Substitutions in a minibinder against a Bacteroidota four helix bundle protein

Target sequence: MKIDRPYEQLPVWKNLMEFVKMIYMVTSTFPPDEKEGITRKLRNSVTDIPVFIASGVSSRISIDSKPFLQQASSALMQTETLLLISMHLSIIQASEFESFQNQILVLNDELQQLIIRIDRKFN

Starting binder sequence: GAAEELAELTAILENIPNPTPEEREELFDRIERAFKKAARAEEEGGEDAEEIQAERQRLLQVLLQKFSGSSSDSTLDAAFERLEEDDD

The target is a four helix bundle protein from Bacteroidota, and the site is mostly helical. Helices 2 and 3 of the 88-residue binder cover a hydrophobic patch formed by target Met22, Met25 and Val26, bordered by the charged Glu18 and Lys21. A binder loop then leads to helix 4, which lies against target Pro11, Ile61, Leu114 and Arg117. All structures and affinity changes described here are computed predictions, not laboratory measurements. Each mutant is made by substitution in the best design so far, initially the starting binder.

(1) S71P is expected to leave affinity about the same and is not kept. Ser71, in the binder loop, hydrogen bonds to target Glu110. Proline lacks the hydroxyl but rests against target Pro11 and Glu110, which may compensate.

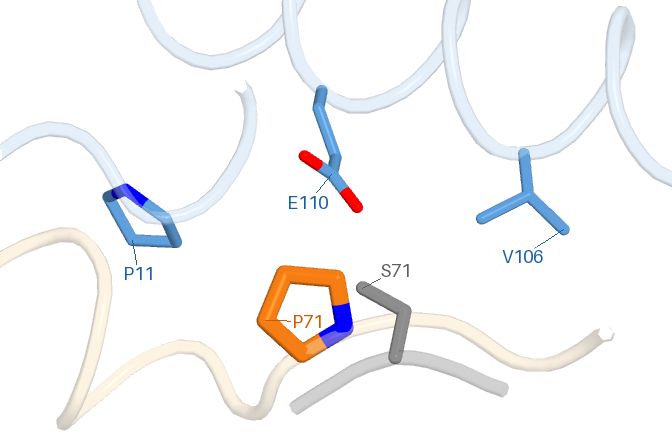
S71P beside target Pro11, Val106 and Glu110, with the old side chain in gray, the new one in orange and target residues in blue. The close-ups each come from a single predicted structure, whose polar contacts are dashed; the text counts only contacts that most of the models share.

(2) E32D makes little difference to predicted affinity and is set aside. On binder helix 2, the shorter aspartate gives up the salt bridge to target Lys21 and touches target Met25 instead. That bridge appears dispensable, perhaps because binder Asp29 also pairs with the lysine.

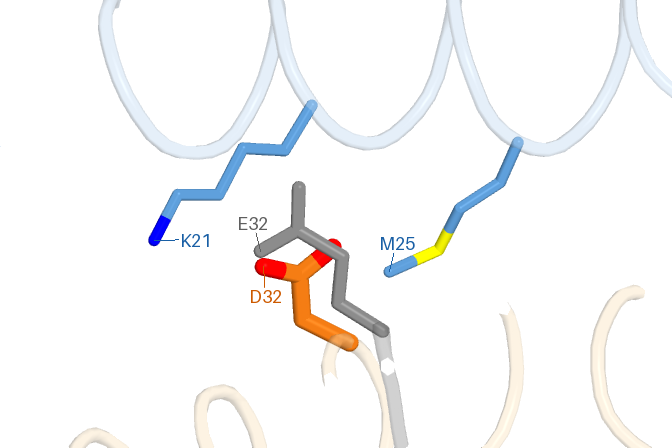
E32D with target Lys21 and Met25.

(3) With S70E, no appreciable change in affinity is expected, and serine stays. Binder Ser70 only grazes target Asn15 and Val106. Glutamate gains a backbone hydrogen bond to Asn15, but its charge finds no partner, and binder Ser71 loses its hydrogen bond to target Glu110.

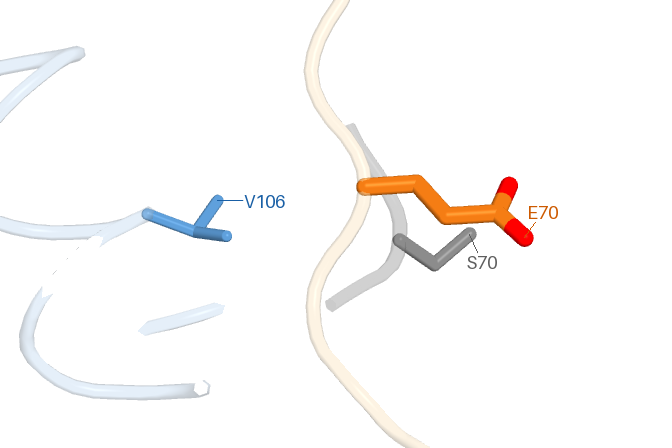
S70E near target Val106.

(4) L60H+R82Y is expected to reduce affinity greatly and is discarded. Binder Leu60, on helix 3, contacts target Val26, while Arg82, on helix 4, hydrogen bonds to target Gln9. The mutant cannot be placed reliably on the target. A polar histidine may suit the hydrophobic patch poorly, but either substitution could be responsible.

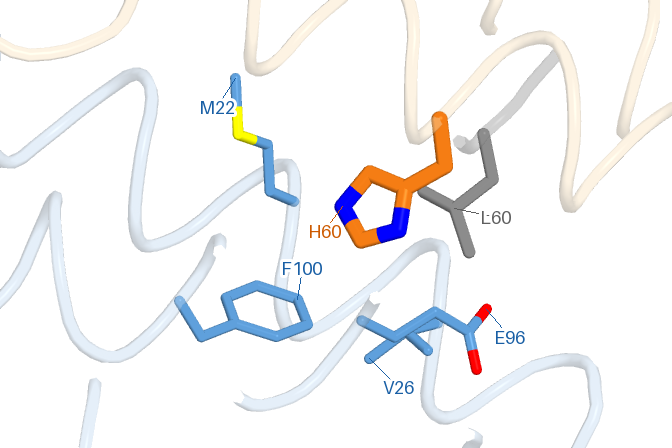
L60H, overlaid on the earlier design's pose, with target Met22, Val26, Glu96 and Phe100.

(5) A large reduction in affinity is expected from F35A, which is dropped. The ring of Phe35, on binder helix 2, lies against target Met25, and the mutant's binding mode is uncertain. Alanine is probably too small to cover the methionine.

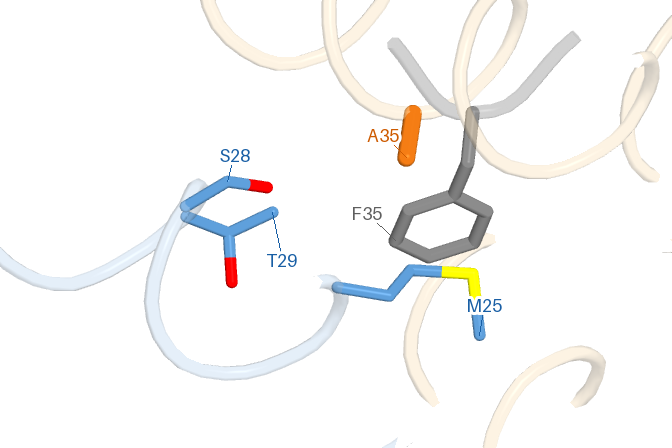
F35A with target Met25, Ser28 and Thr29.

(6) R24K+F28K is expected to reduce affinity sharply and is not kept. On binder helix 2, Arg24 forms a salt bridge with target Glu18, and Phe28 nestles among target Glu18, Lys21, Met22 and Met25. No dependable complex emerges for the mutant. Placing a charge against the methionines is plausibly costly, though this pair alone cannot apportion the loss.

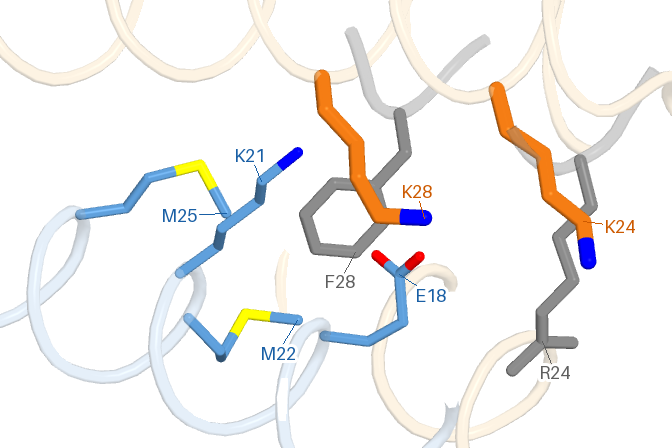
R24K+F28K with target Glu18, Lys21, Met22 and Met25.

(7) F80M leaves expected affinity essentially unchanged, so phenylalanine remains. Phe80, on binder helix 4, contacts target Ile61, Arg117 and Ile118; methionine exchanges Ile118 for Leu114. Nearby, binder Ala79 gains contact while Leu76 and Leu83 lose some interactions. This surface seems to accept either large hydrophobic side chain.

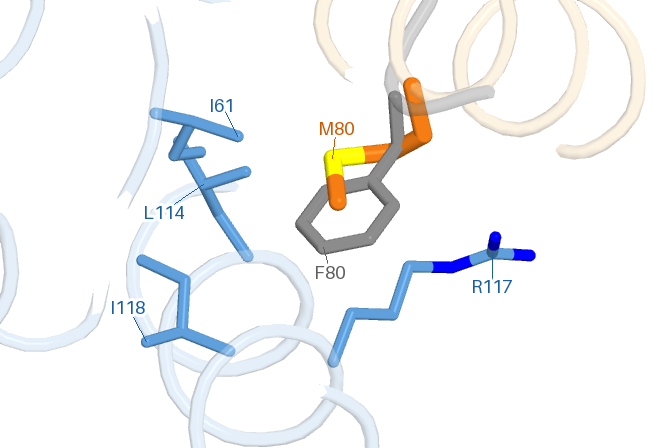
F80M with target Ile61, Leu114, Arg117 and Ile118.

(8) D73G is predicted to be neutral for affinity and is not carried forward. Neither aspartate nor glycine makes a persistent target contact from this position in binder helix 4, consistent with the lack of effect.

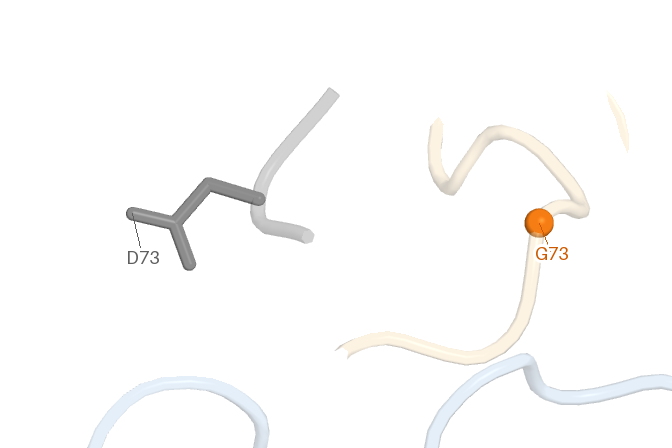
D73G, with the old binder overlaid on the new pose and no target residue near enough to draw.

(9) For L63W, affinity is expected to hold level, and leucine is retained. Leu63, on binder helix 3, touches target Met22 and Met25, whereas tryptophan keeps only Met22. Binder Phe28 loses part of its packing, while new contacts include a salt bridge from binder Glu25 to target Lys21. The bulkier ring apparently redistributes contacts without net benefit.

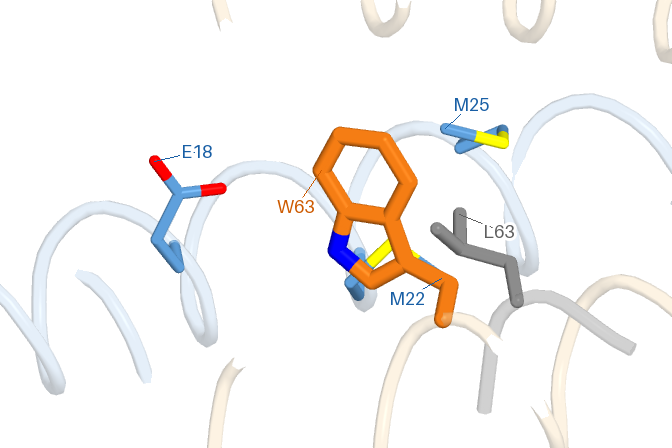
L63W with target Glu18, Met22 and Met25.

(10) S71H is expected neither to enhance nor to reduce affinity and is set aside. The loop's hydrogen bond to target Glu110 is lost, and histidine merely brushes that residue and target Val106. As with proline, the bond seems to matter little.

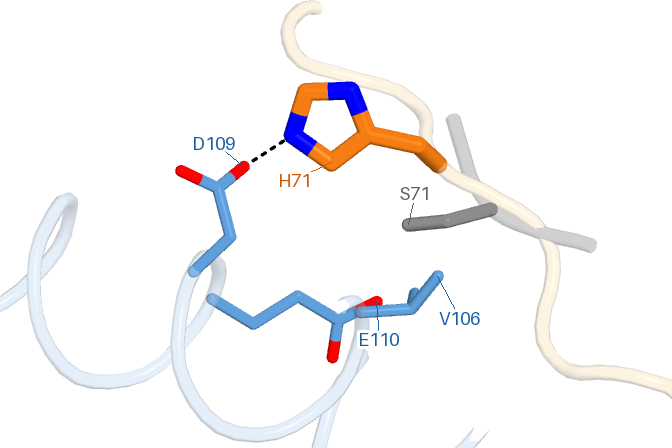
S71H with target Val106, Asp109 and Glu110.

(11) R24N is expected to reduce affinity and is rejected. Short, neutral asparagine cannot reproduce the salt bridge from binder Arg24 to target Glu18. This may explain the loss, although the mutant's placement is too uncertain to show its contacts.

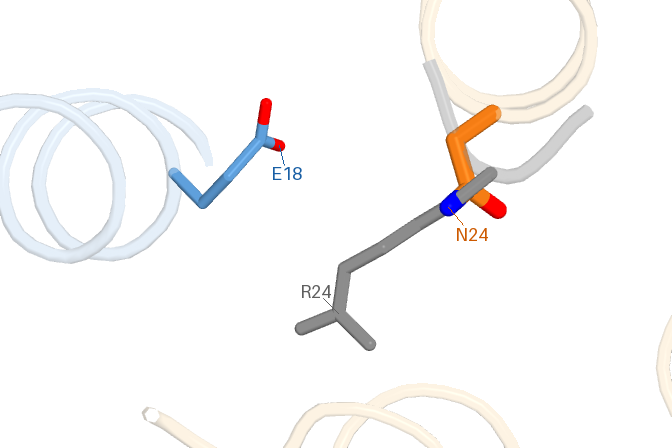
R24N with target Glu18.

(12) On its own, F28K is expected to reduce affinity greatly, and it is discarded. The mutant has no reliably modelled position on the target. Replacing binder Phe28 is thus enough for a large predicted loss without R24K, probably because lysine removes the ring covering target Met22 and Met25 and brings a like charge near target Lys21.

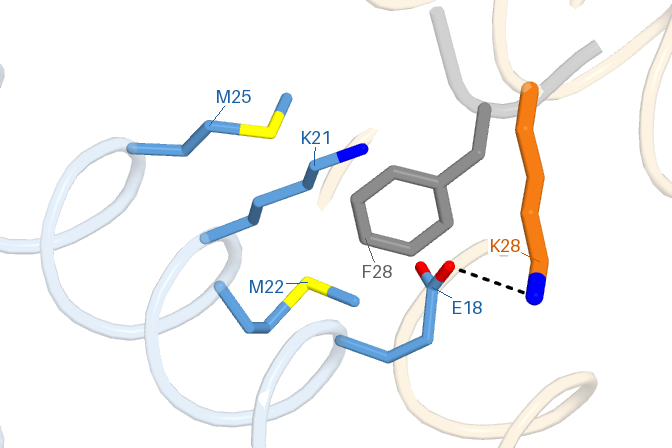
F28K with target Glu18, Lys21, Met22 and Met25.

(13) G69M is expected to enhance affinity greatly, and this mutant becomes the best design so far. Gly69, in the binder loop, scarcely reaches target Val106. Methionine extends across target Asn15, Phe19, Gln103, Val106 and Leu107, and neighbouring binder Ser70 gains a backbone hydrogen bond to Asn15. The long, flexible side chain likely anchors the loop in a partly hydrophobic pocket that glycine leaves empty.

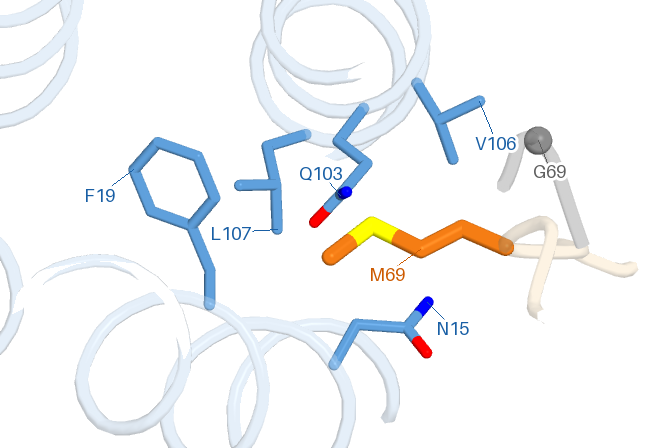
G69M with target Asn15, Phe19, Gln103, Val106 and Leu107.

(14) E32F+E84A is expected to enhance affinity further, and both substitutions join G69M in the best design so far. Binder Phe32 loses the salt bridge to target Lys21 but still lies against that residue and adds target Met25. Binder Ala84, just beyond helix 4, loses a salt bridge to target Lys121 while staying in contact. Binder Met69 no longer touches target Phe19. Better coverage of the hydrophobic patch is a plausible cause of the gain, but neither substitution is tested alone.

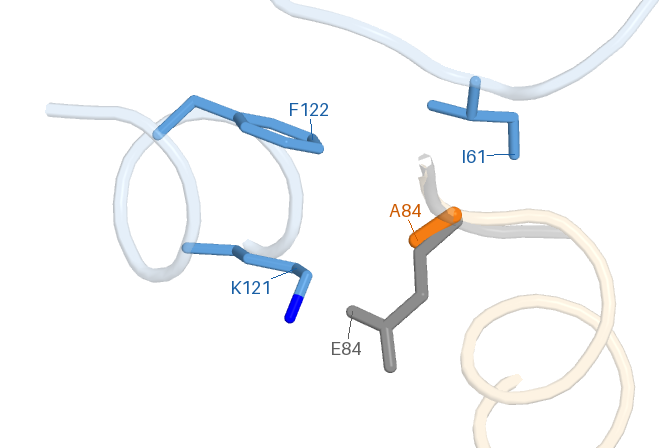
E84A with target Ile61, Lys121 and Phe122.

(15) With L9I+R56A, a steep reduction in affinity is expected, and the pair is dropped. Position 9, on binder helix 1, has no lasting target contact before or after. Arg56, on helix 3, hydrogen bonds to target Ser28 in the best design so far, whereas alanine only skims target Met25. Binder Leu60 also loses target Val26, and binder Leu63 loses target Met22 and Met25. Helix 3 seems to loosen, whether through the missing arginine or an effect of Ile9 on the binder's fold.

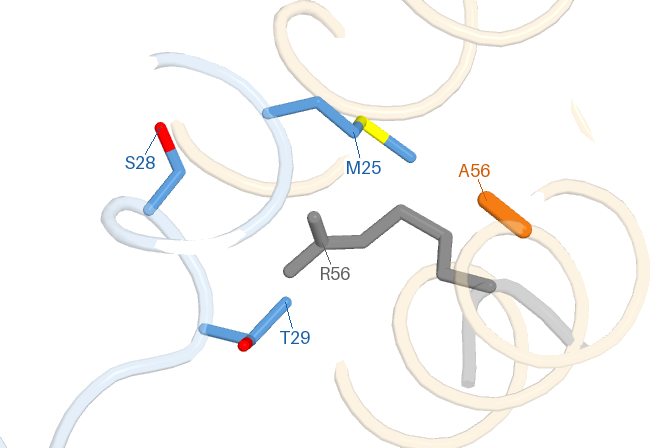
R56A with target Met25, Ser28 and Thr29.

(16) R56N+F67L is expected to reduce affinity and is not kept. Binder Asn56 loses the hydrogen bond to target Ser28, and Leu67, in the binder loop, loses phenylalanine's marginal contact with target Met22. Both mutants lacking Arg56 fare worse, which suggests a role for it, although each carries another substitution.

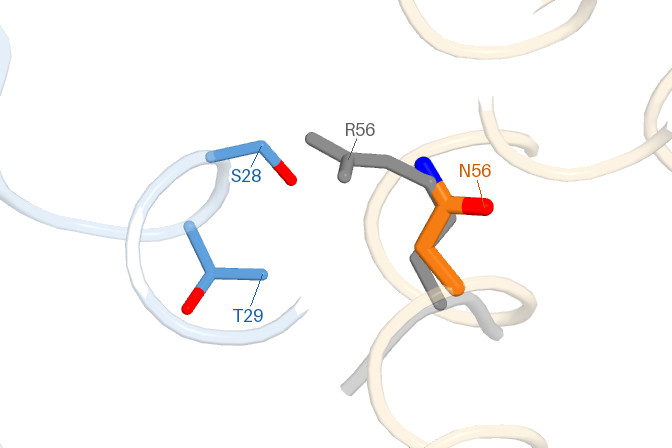
R56N with target Ser28 and Thr29.

The best design overall is mutant 14, which carries E32F+G69M+E84A. Together these substitutions are expected to enhance affinity greatly over the starting binder, and the interface is modelled with confidence.

Final binder sequence: GAAEELAELTAILENIPNPTPEEREELFDRIFRAFKKAARAEEEGGEDAEEIQAERQRLLQVLLQKFSMSSSDSTLDAAFERLAEDDD

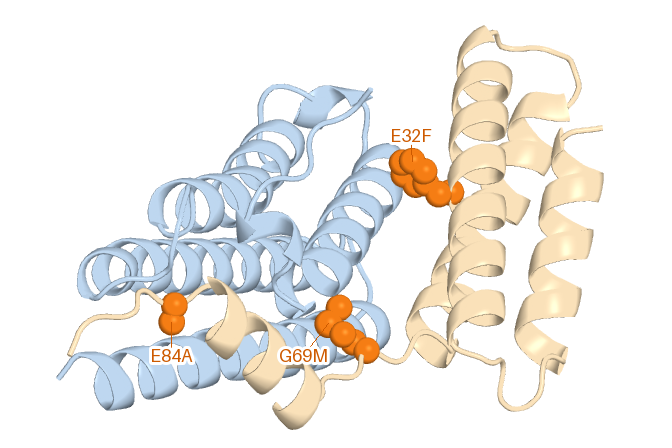
The final complex, with the target in pale blue, the binder in pale orange and side chains that differ from the start as orange spheres.

Against this target, the predictions favor broad hydrophobic coverage of target Met22, Met25 and Val26, supplied by aromatic rings at binder positions 28 and 35 and leucines at 60, 63 and 64. Binder Phe32 extends this coverage and is favored in combination with Ala84. The clearest single gain comes from a long nonpolar side chain, methionine, at binder position 69, reaching toward target Val106 and Leu107. At the polar edges, the predictions favor arginine at binder position 24, opposite target Glu18, and probably at 56, opposite target Ser28.

On helix 4, binder Leu76, Phe80 and Leu83 cover the surface around target Pro11, Ile61 and Leu114, with methionine serving about as well at 80. The substitutions tried at binder positions 70, 71 and 73 offer no predicted gain, nor does extra bulk at 63. The changes to avoid are lysine at binder position 28, a small side chain at 35 and a short neutral one at 24. On less direct evidence, the predictions also argue against a polar residue at 60 and against removing Arg56.